# Designing a Helical Minibinder against the LexA Repressor

The target is the LexA repressor from Bacillaceae, shown here as a short chain that may be one domain of the protein. LexA is best known as the bacterial repressor that holds DNA-damage response genes in check.

The site poses a mixed chemical problem. One target helix supplies L9 and M10, which are greasy, along with T13 and N14, which are small and polar. The same helix carries a positive charge at R6 and a negative one at E17. Loop residues M1, I65 and V68 add more greasy surface. A binder therefore has to bury oily side chains against the middle of this patch while putting the right charge beside each charged residue. A misplaced charge costs twice, since it loses a partner and may also meet its own kind.

Every structure and every change in binding described here comes from computation, not from an experiment.

Target sequence: MNTTKRNILMFITNYIEEHGYSPSFREVGEAVGLLSTSSIHHHLTALKKSGYITFIERSPRTIRILKV

The starting binder is a 94-residue helical minibinder. Its first helix does most of the work: F12, F15, M16 and L17 cover the greasy residues, E9 pairs with R6, and S22 and R26 both reach E17. From the second helix, F37 sits against T13, N14 and E17, and Y44 rests on M10.

Starting design: SKEEEENAERAFEAFMLMGRDSRKIRKLSAEIGRKFFKIAKKVYKAVDAGDPKKLKKAIKEAKKLAKKAKGKARKIIEKRIKHLEEILKKVEAQ

The two are predicted to dock like this:
Amino acid sequence: MNTTKRNILMFITNYIEEHGYSPSFREVGEAVGLLSTSSIHHHLTALKKSGYITFIERSPRTIRILKV
Amino acid sequence: SKEEEENAERAFEAFMLMGRDSRKIRKLSAEIGRKFFKIAKKVYKAVDAGDPKKLKKAIKEAKKLAKKAKGKARKIIEKRIKHLEEILKKVEAQ
């Protein structure tokens, strides 16, 4: 797994543990240095297609980690 | 290096599994779950650095926490400890 995907998954895990709910897509992008909304959505969609996460389109704070 | 990448992958896998454990434990005891996740962060740093002394220290902390935990929370921690001991063998072999 590449470094960007690892960093995204680690951030989401730490965020959920700290807050008890999912980060927003913008919060994920800011944490890993992806500043455009389309770039953030692209990376999260790739992780979803690979089976690492799920989220509900157009529904904020719905990211769940499916596998490690 | 190859060892550095292997350590990074082991550290990542252990951290993600312990995060999942922590969320399960928090449903049973918020205090035990929070303490377990603090140990998860120490495990990540120790395994990523390939540092068996730090990993042994983190495992000792997990064993102490397991003694304070009860029922299912204790079983989750004990199972993870066995996994961390296997990782320790790999780190020591480097």

## 1. A to G at position 11

The mutation A to G at position 11, in the binder's first helix, was evaluated for its effect on binding to the target, and the predicted call is strongly favorable. This variant becomes the best design so far. Neither the old alanine nor the new glycine has a steady contact with the target, so the position itself doesn't explain the gain. What does change is nearby: the binder's E5 now forms a salt bridge with the target's R6, joining E9 there. A second negative partner for R6 may account for part of the improvement, though the contacts can't prove it.

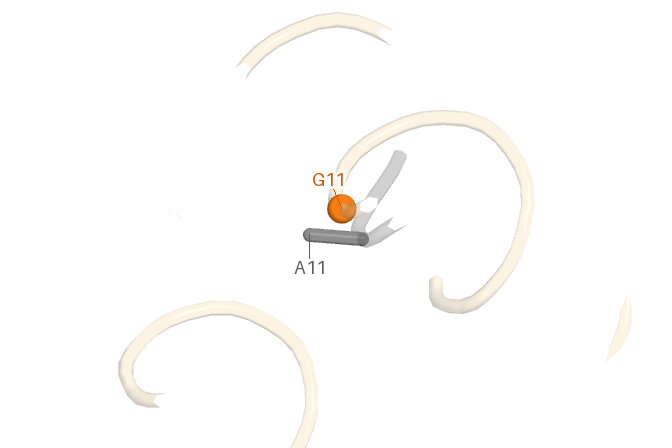
Close-up of A to G at position 11, with the old side chain in gray and the new one in orange; target residues would be blue, but none is close enough to be drawn. Each close-up shows one of several predicted models, with close polar atoms joined by dashes; the text follows the consensus of the predictions, so the two can differ.

## 2. L to E at position 28

For binding to the target, L to E at position 28 is predicted to be neutral, and the best design so far stays as it was. Position 28 is in the first helix, and neither leucine nor glutamate touches the target steadily. Swapping a greasy side chain for a charged one is a drastic change in character, yet it passes almost unnoticed, probably because the site never meets this residue.

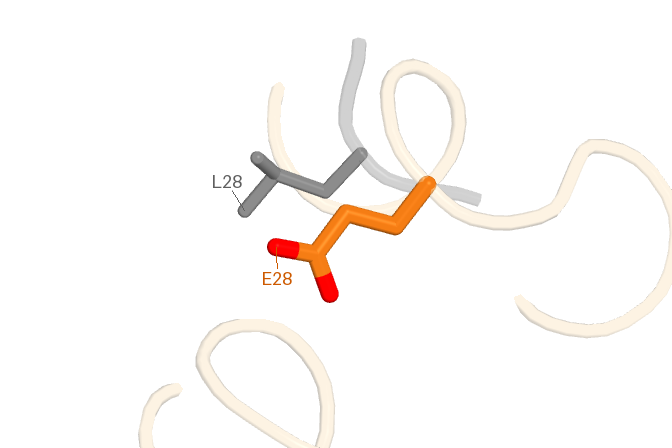
Close-up of L to E at position 28; no target residue is close enough to be drawn.

## 3. F to H at position 37

Scoring F to H at position 37 suggests poorer binding to the target, so this variant is set aside. F37 is on the second helix, where its ring lies against the target's N14 and E17. Histidine keeps the contact with E17 and gains a hydrogen bond to N14, so the new side chain is hardly idle. The prediction still falls, which suggests that one polar bond doesn't repay the loss of a larger, greasier ring.

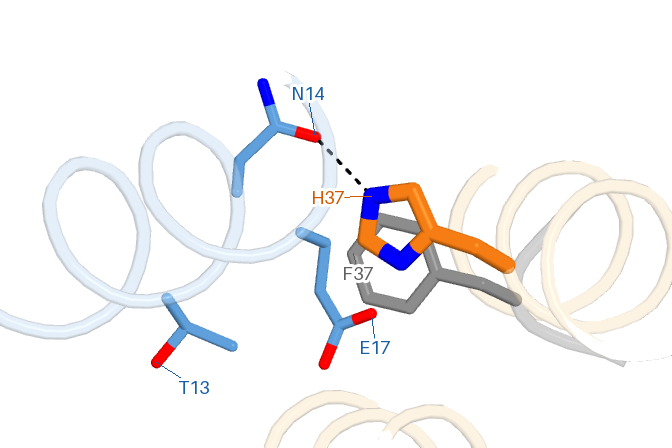
Close-up of F to H at position 37, with target residues T13, N14 and E17.

## 4. M to V at position 16

Logged: M to V at position 16. Predicted affinity for the target: much worsened. The best design so far is unchanged. M16 is the busiest residue of the first helix, touching the target's L9, M10, T13, I65 and V68 together. With valine there, the model no longer settles on a bound arrangement it can trust, so no new contacts can be read. Valine is just as greasy but shorter, and it probably can't span so many partners.

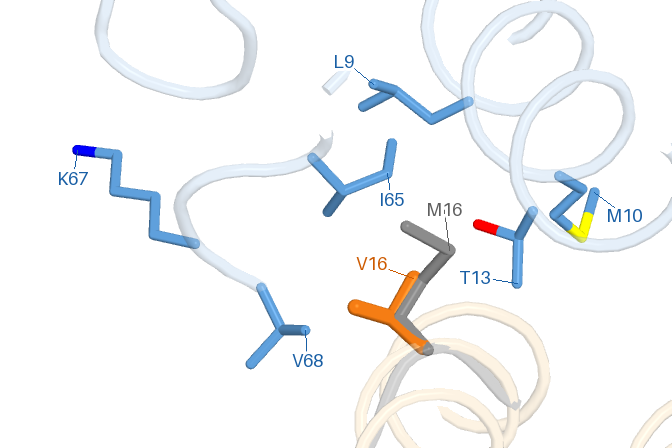
Close-up of M to V at position 16, laid onto the earlier design's pose, with target residues L9, M10, T13, I65, K67 and V68.

## 5. E to R at position 3, S to R at position 22, A to G at position 40

These three mutations were evaluated together for their effect on binding to the target, and the predicted call is strongly unfavorable. None is carried forward. Before the change, only S22 has a steady contact, a hydrogen bond to the target's E17; E3 on the first helix and A40 on the second have none. Afterward the predicted complex is too uncertain to interpret. Arginine should suit E17 by charge, so the contacts don't explain the fall, and the variant can't say which mutation is to blame.

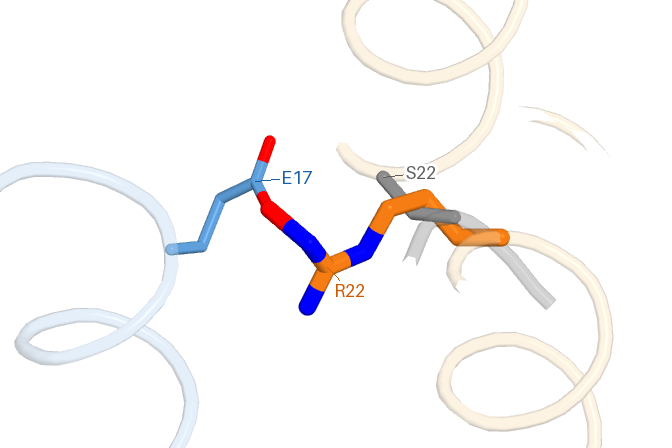
Close-up of S to R at position 22, with target residue E17.

## 6. E to R at position 3

For binding to the target, E to R at position 3, now on its own, is predicted to be beneficial. It is kept, and the best design so far carries both G11 and R3. This residue sits near the start of the first helix and makes no steady contact with the target either before or after, so the gain has no visible cause at the interface. The result does sharpen the previous one: the trouble there more likely came from S22 to R, A40 to G, or the combination than from R3 alone.

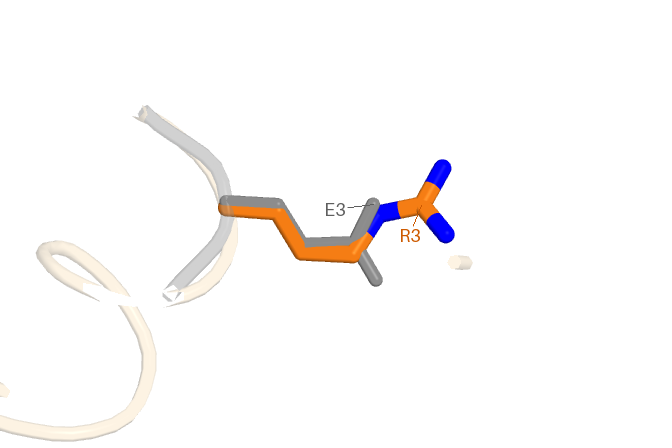
Close-up of E to R at position 3; no target residue is close enough to be drawn.

## 7. M to K at position 16

Scoring M to K at position 16 suggests far poorer binding to the target, and the mutation is dropped. The methionine it replaces lies against the target's L9, M10, I65 and V68, all greasy. Lysine is long enough to compare with methionine, but it carries a positive charge, which is costly to bury among oily neighbors. That is the likely reason the model loses its grip on a bound pose. Read beside the valine variant, it suggests that this position needs both length and greasiness.

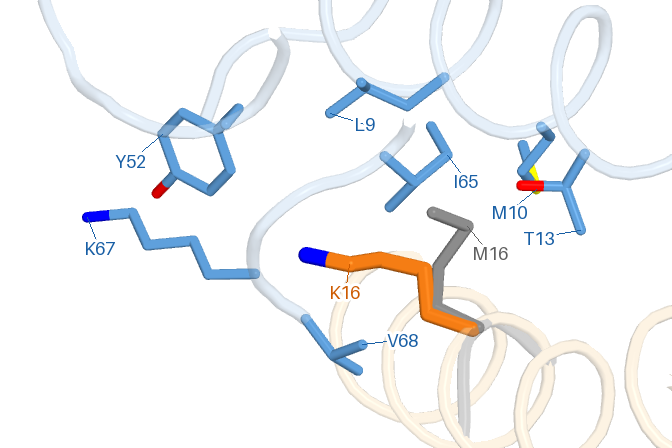
Close-up of M to K at position 16, laid onto the earlier design's pose, with target residues L9, M10, T13, Y52, I65, K67 and V68.

## 8. R to S at position 23

Logged: R to S at position 23. Predicted affinity for the target: much worsened. The variant is not kept. R23, on the first helix, makes only light contact with the target's T13, E17 and I65, so the size of the drop is surprising. Serine is short and uncharged, and losing a positive charge near E17 may contribute. Still, contacts this slight don't fully explain why the predicted complex becomes unreliable.

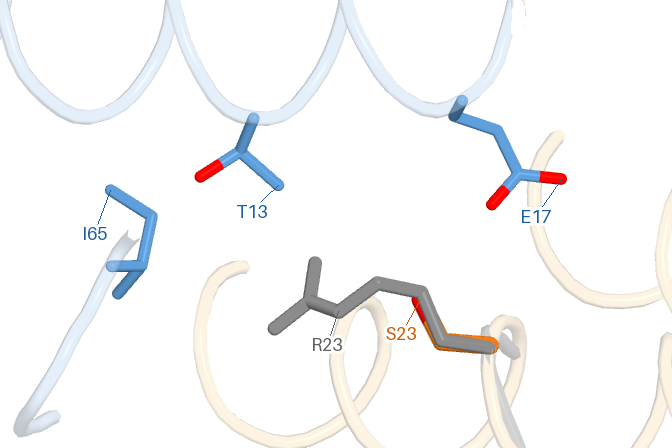
Close-up of R to S at position 23, laid onto the earlier design's pose, with target residues T13, E17 and I65.

## 9. A to L at position 8

A to L at position 8 was evaluated for its effect on binding to the target, and the predicted call is strongly unfavorable. The best design so far keeps its alanine. A8 is a small residue on the first helix that just grazes the target's R6. Leucine is much bulkier, and the model offers no dependable pose for it. The likeliest reading is that there is little room here for a larger side chain.

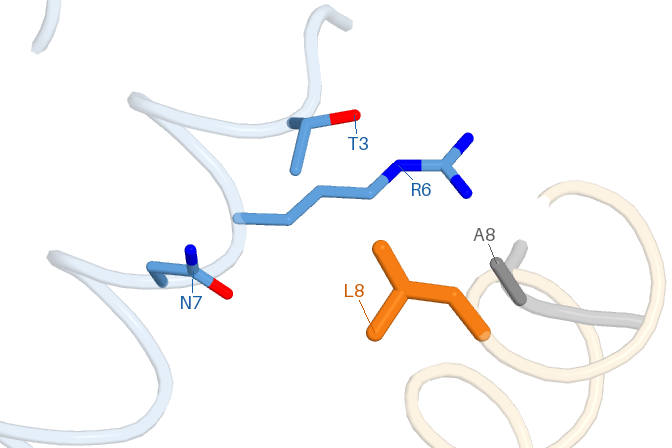
Close-up of A to L at position 8, with target residues T3, R6 and N7.

## 10. E to R at position 5

For binding to the target, E to R at position 5 is predicted to be highly detrimental, so E5 stays. This is the residue that pairs with the target's R6. Arginine puts a positive charge next to another, and like charges repel. The salt bridge at position 5 goes, and so do two contacts elsewhere: E9 no longer pairs with R6, and the binder's R20 no longer rests on V68.

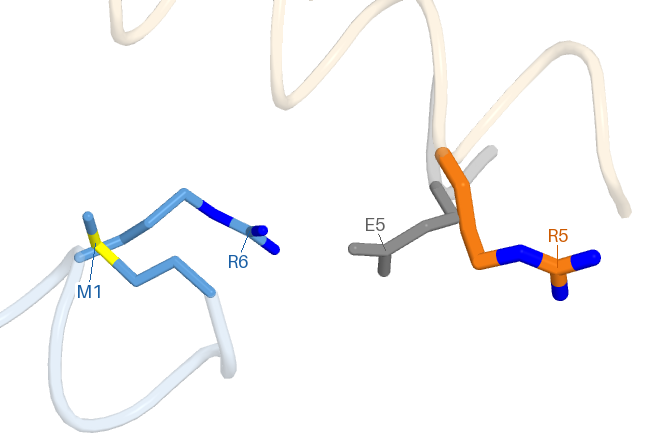
Close-up of E to R at position 5, with target residues M1 and R6.

## 11. E to K at position 13, S to T at position 22, L to E at position 28

Scoring these three first-helix mutations together suggests better binding to the target. All three are carried forward, joining G11 and R3 in the best design so far. Positions 13 and 28 have no steady contact with the target before or after. At position 22, the hydrogen bond from serine to the target's E17 gives way to a light touch from threonine, which looks like a loss, not a gain. The contacts therefore leave the improvement unexplained. L28 to E was neutral alone in an earlier background, and neither of the others has been isolated, so the credit belongs to the set.

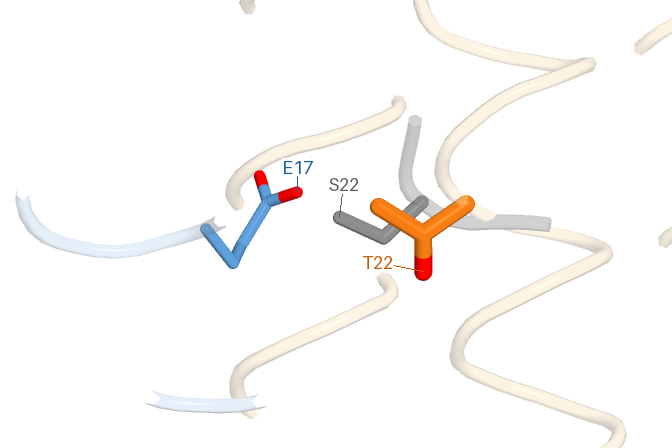
Close-up of S to T at position 22, with target residue E17.

## 12. A to I at position 8, M to S at position 16, F to N at position 37

Logged: A to I at position 8, M to S at position 16 and F to N at position 37. Predicted affinity for the target: much worsened. The best design so far stands. Before the change, A8 grazes R6, M16 covers L9, M10, T13, I65 and V68, and F37 lies against T13, N14 and E17. No trustworthy pose remains afterward. Serine and asparagine strip greasy surface from two contact positions, which probably hurts, but the shares of the three mutations can't be separated.

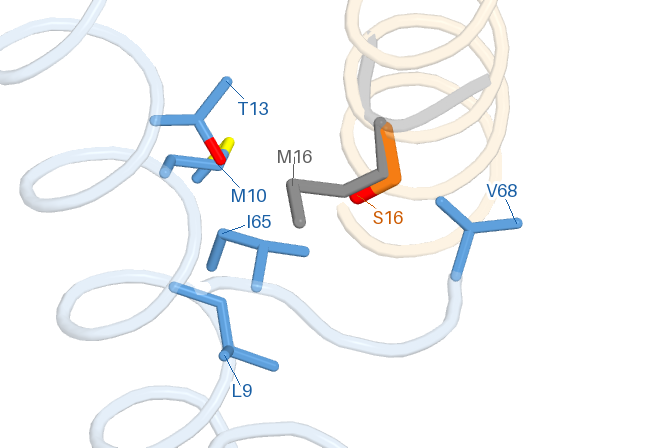
Close-up of M to S at position 16, laid onto the earlier design's pose, with target residues L9, M10, T13, I65 and V68.

## 13. F to D at position 12

F to D at position 12 was evaluated for its effect on binding to the target, and the predicted call is strongly unfavorable. F12 is retained. Its ring, on the first helix, covers the target's M1, R6, L9 and M10. Aspartate is small and negatively charged; it might suit R6, but it offers nothing to the three greasy residues. That loss probably dominates, and the model can't place the variant with confidence.

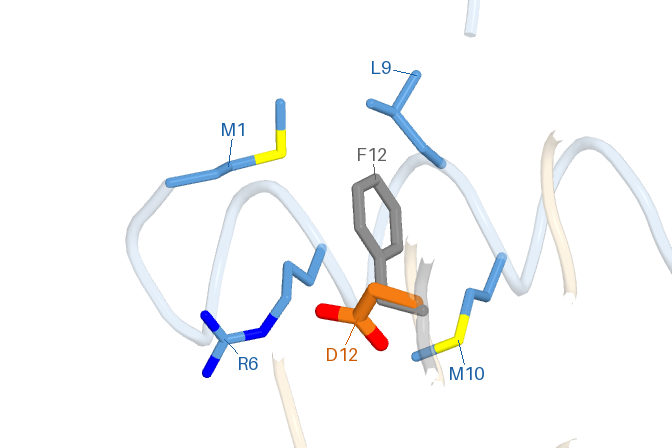
Close-up of F to D at position 12, laid onto the earlier design's pose, with target residues M1, R6, L9 and M10.

## 14. E to D at position 5

For binding to the target, E to D at position 5 is predicted to be neutral, and the best design so far keeps glutamate. Aspartate is one carbon shorter but has the same negative charge, and its salt bridge with the target's R6 survives. Set against the arginine variant, this suggests that the sign of the charge matters more here than the exact length of the side chain.

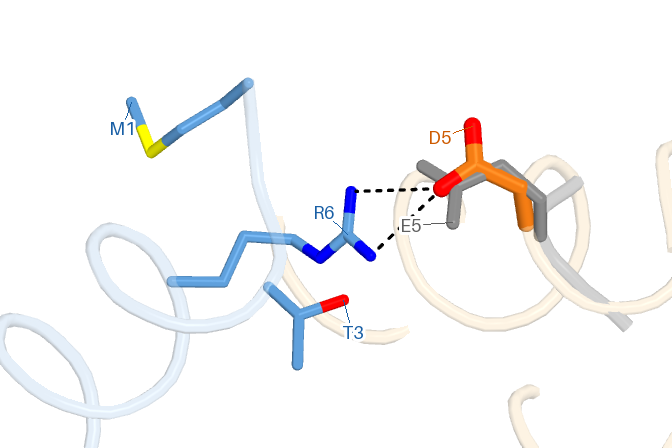
Close-up of E to D at position 5, with target residues M1, T3 and R6.

## 15. A to E at position 8, R to L at position 23, R to N at position 26

Scoring these three first-helix mutations together suggests far poorer binding to the target, and none is kept. A8 grazes R6, R23 lightly touches T13 and I65, and R26 holds a salt bridge with E17. Both arginines lose their positive charge, which probably weakens the binder's hold near E17. With no reliable pose to inspect, the damage can't be divided among the three.

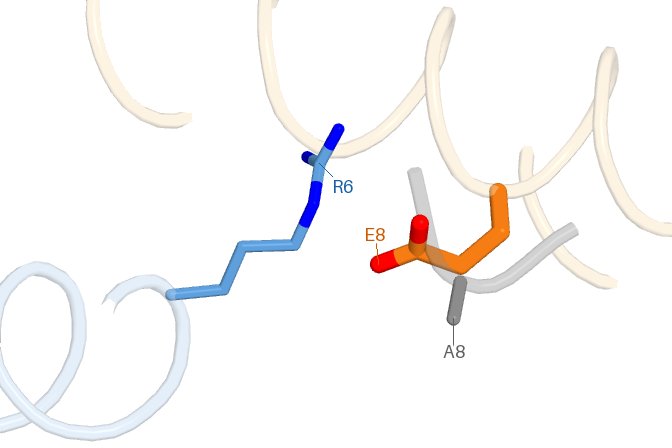
Close-up of A to E at position 8, with target residue R6.

## 16. R to Q at position 20

Logged: R to Q at position 20. Predicted affinity for the target: maintained. The best design so far is unchanged. R20, on the first helix, rests against the target's V68, and glutamine does the same. Glutamine is uncharged, so the positive charge seems to add little beside a greasy partner.

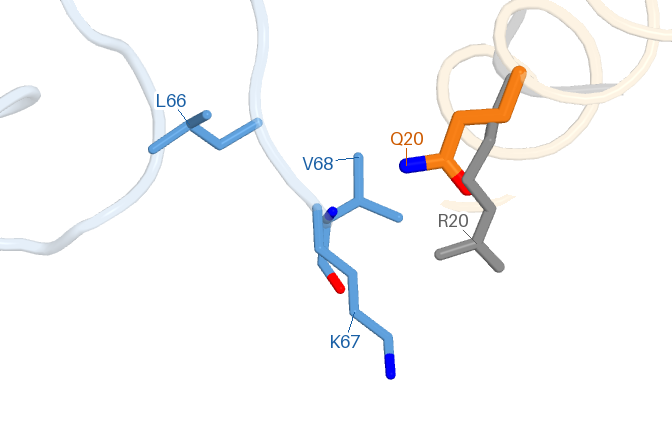
Close-up of R to Q at position 20, with target residues L66, K67 and V68.

## 17. L to Y at position 17, F to L at position 37, Y to H at position 44

These three mutations were evaluated together for their effect on binding to the target, and the predicted call is strongly unfavorable. The best design so far keeps all three original residues. L17 rests on V68, F37 lies against T13, N14 and E17, and Y44 covers M10; the variant has no pose firm enough to show what replaces them. Two aromatic residues of the second helix are altered at once, which may matter, but no single mutation can be blamed.

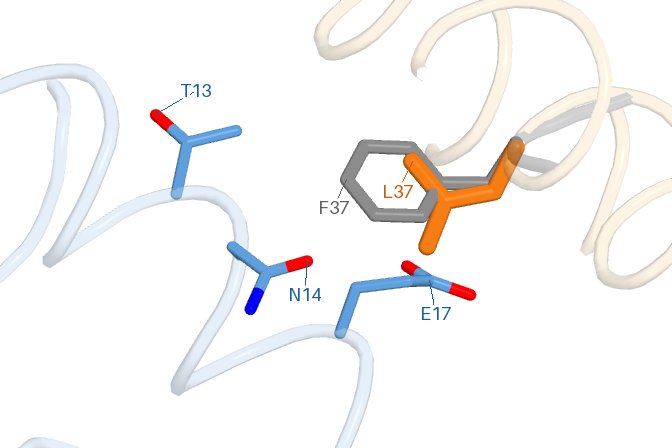
Close-up of F to L at position 37, laid onto the earlier design's pose, with target residues T13, N14 and E17.

## The final design

The best design overall is the one reached with the triple change at positions 13, 22 and 28. It differs from the start by R3, G11, K13, T22 and E28, and it is predicted to bind far better than the starting design, with a confidently modelled interface.

Final design: SKREEENAERGFKAFMLMGRDTRKIRKESAEIGRKFFKIAKKVYKAVDAGDPKKLKKAIKEAKKLAKKAKGKARKIIEKRIKHLEEILKKVEAQ

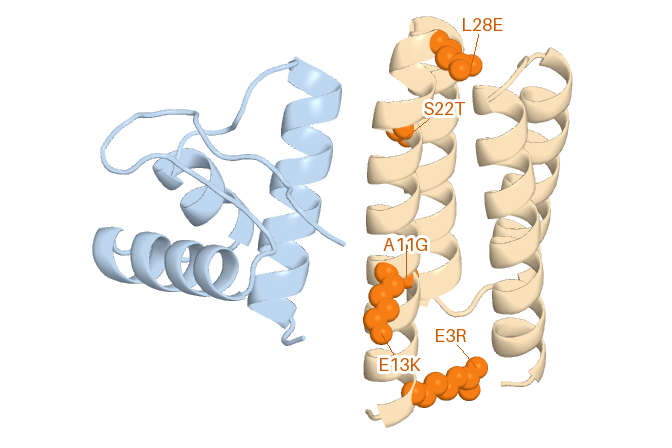
The whole final complex, with the target in pale blue, the binder in pale orange, and the side chains that differ from the start as orange spheres.

## What this target wants from a binder

The predictions favor a greasy core on the first helix. Position 16 is the clearest case: it wants a long, uncharged, oily side chain such as methionine, since valine and lysine each fail alone, and serine fails in company. Position 12 wants a large aromatic to cover M1, L9 and M10, and a small acid there is a poor trade. F15 and L17 extend this surface, but F15 is never varied and L17 changes only alongside others, so their importance is inferred from contacts.

R6 wants negative partners. Position 5 accepts glutamate or aspartate and rejects arginine; E9 pairs with R6 too, though it is never changed directly. E17 calls for positive charge nearby. R26 supplies it through a salt bridge, and R23 is worth keeping even though its contacts are slight and its effect isn't fully explained. Position 20 is more tolerant, with arginine and glutamine predicted to do equally well.

On the second helix, phenylalanine is the safest choice at position 37: histidine is worse alone, while asparagine and leucine appear only in failed combinations. Y44 is best left in place, with the same caution about evidence.

Position 8 should stay small. Leucine fails alone, and isoleucine and glutamate fail in groups. Finally, the predicted gains come from mutations with little or no direct contact with the target, at positions 3 and 11 singly and at 13, 22 and 28 as a set. The predictions favor preserving the contact residues and looking for improvement around them, while admitting that the contacts don't show why those changes help.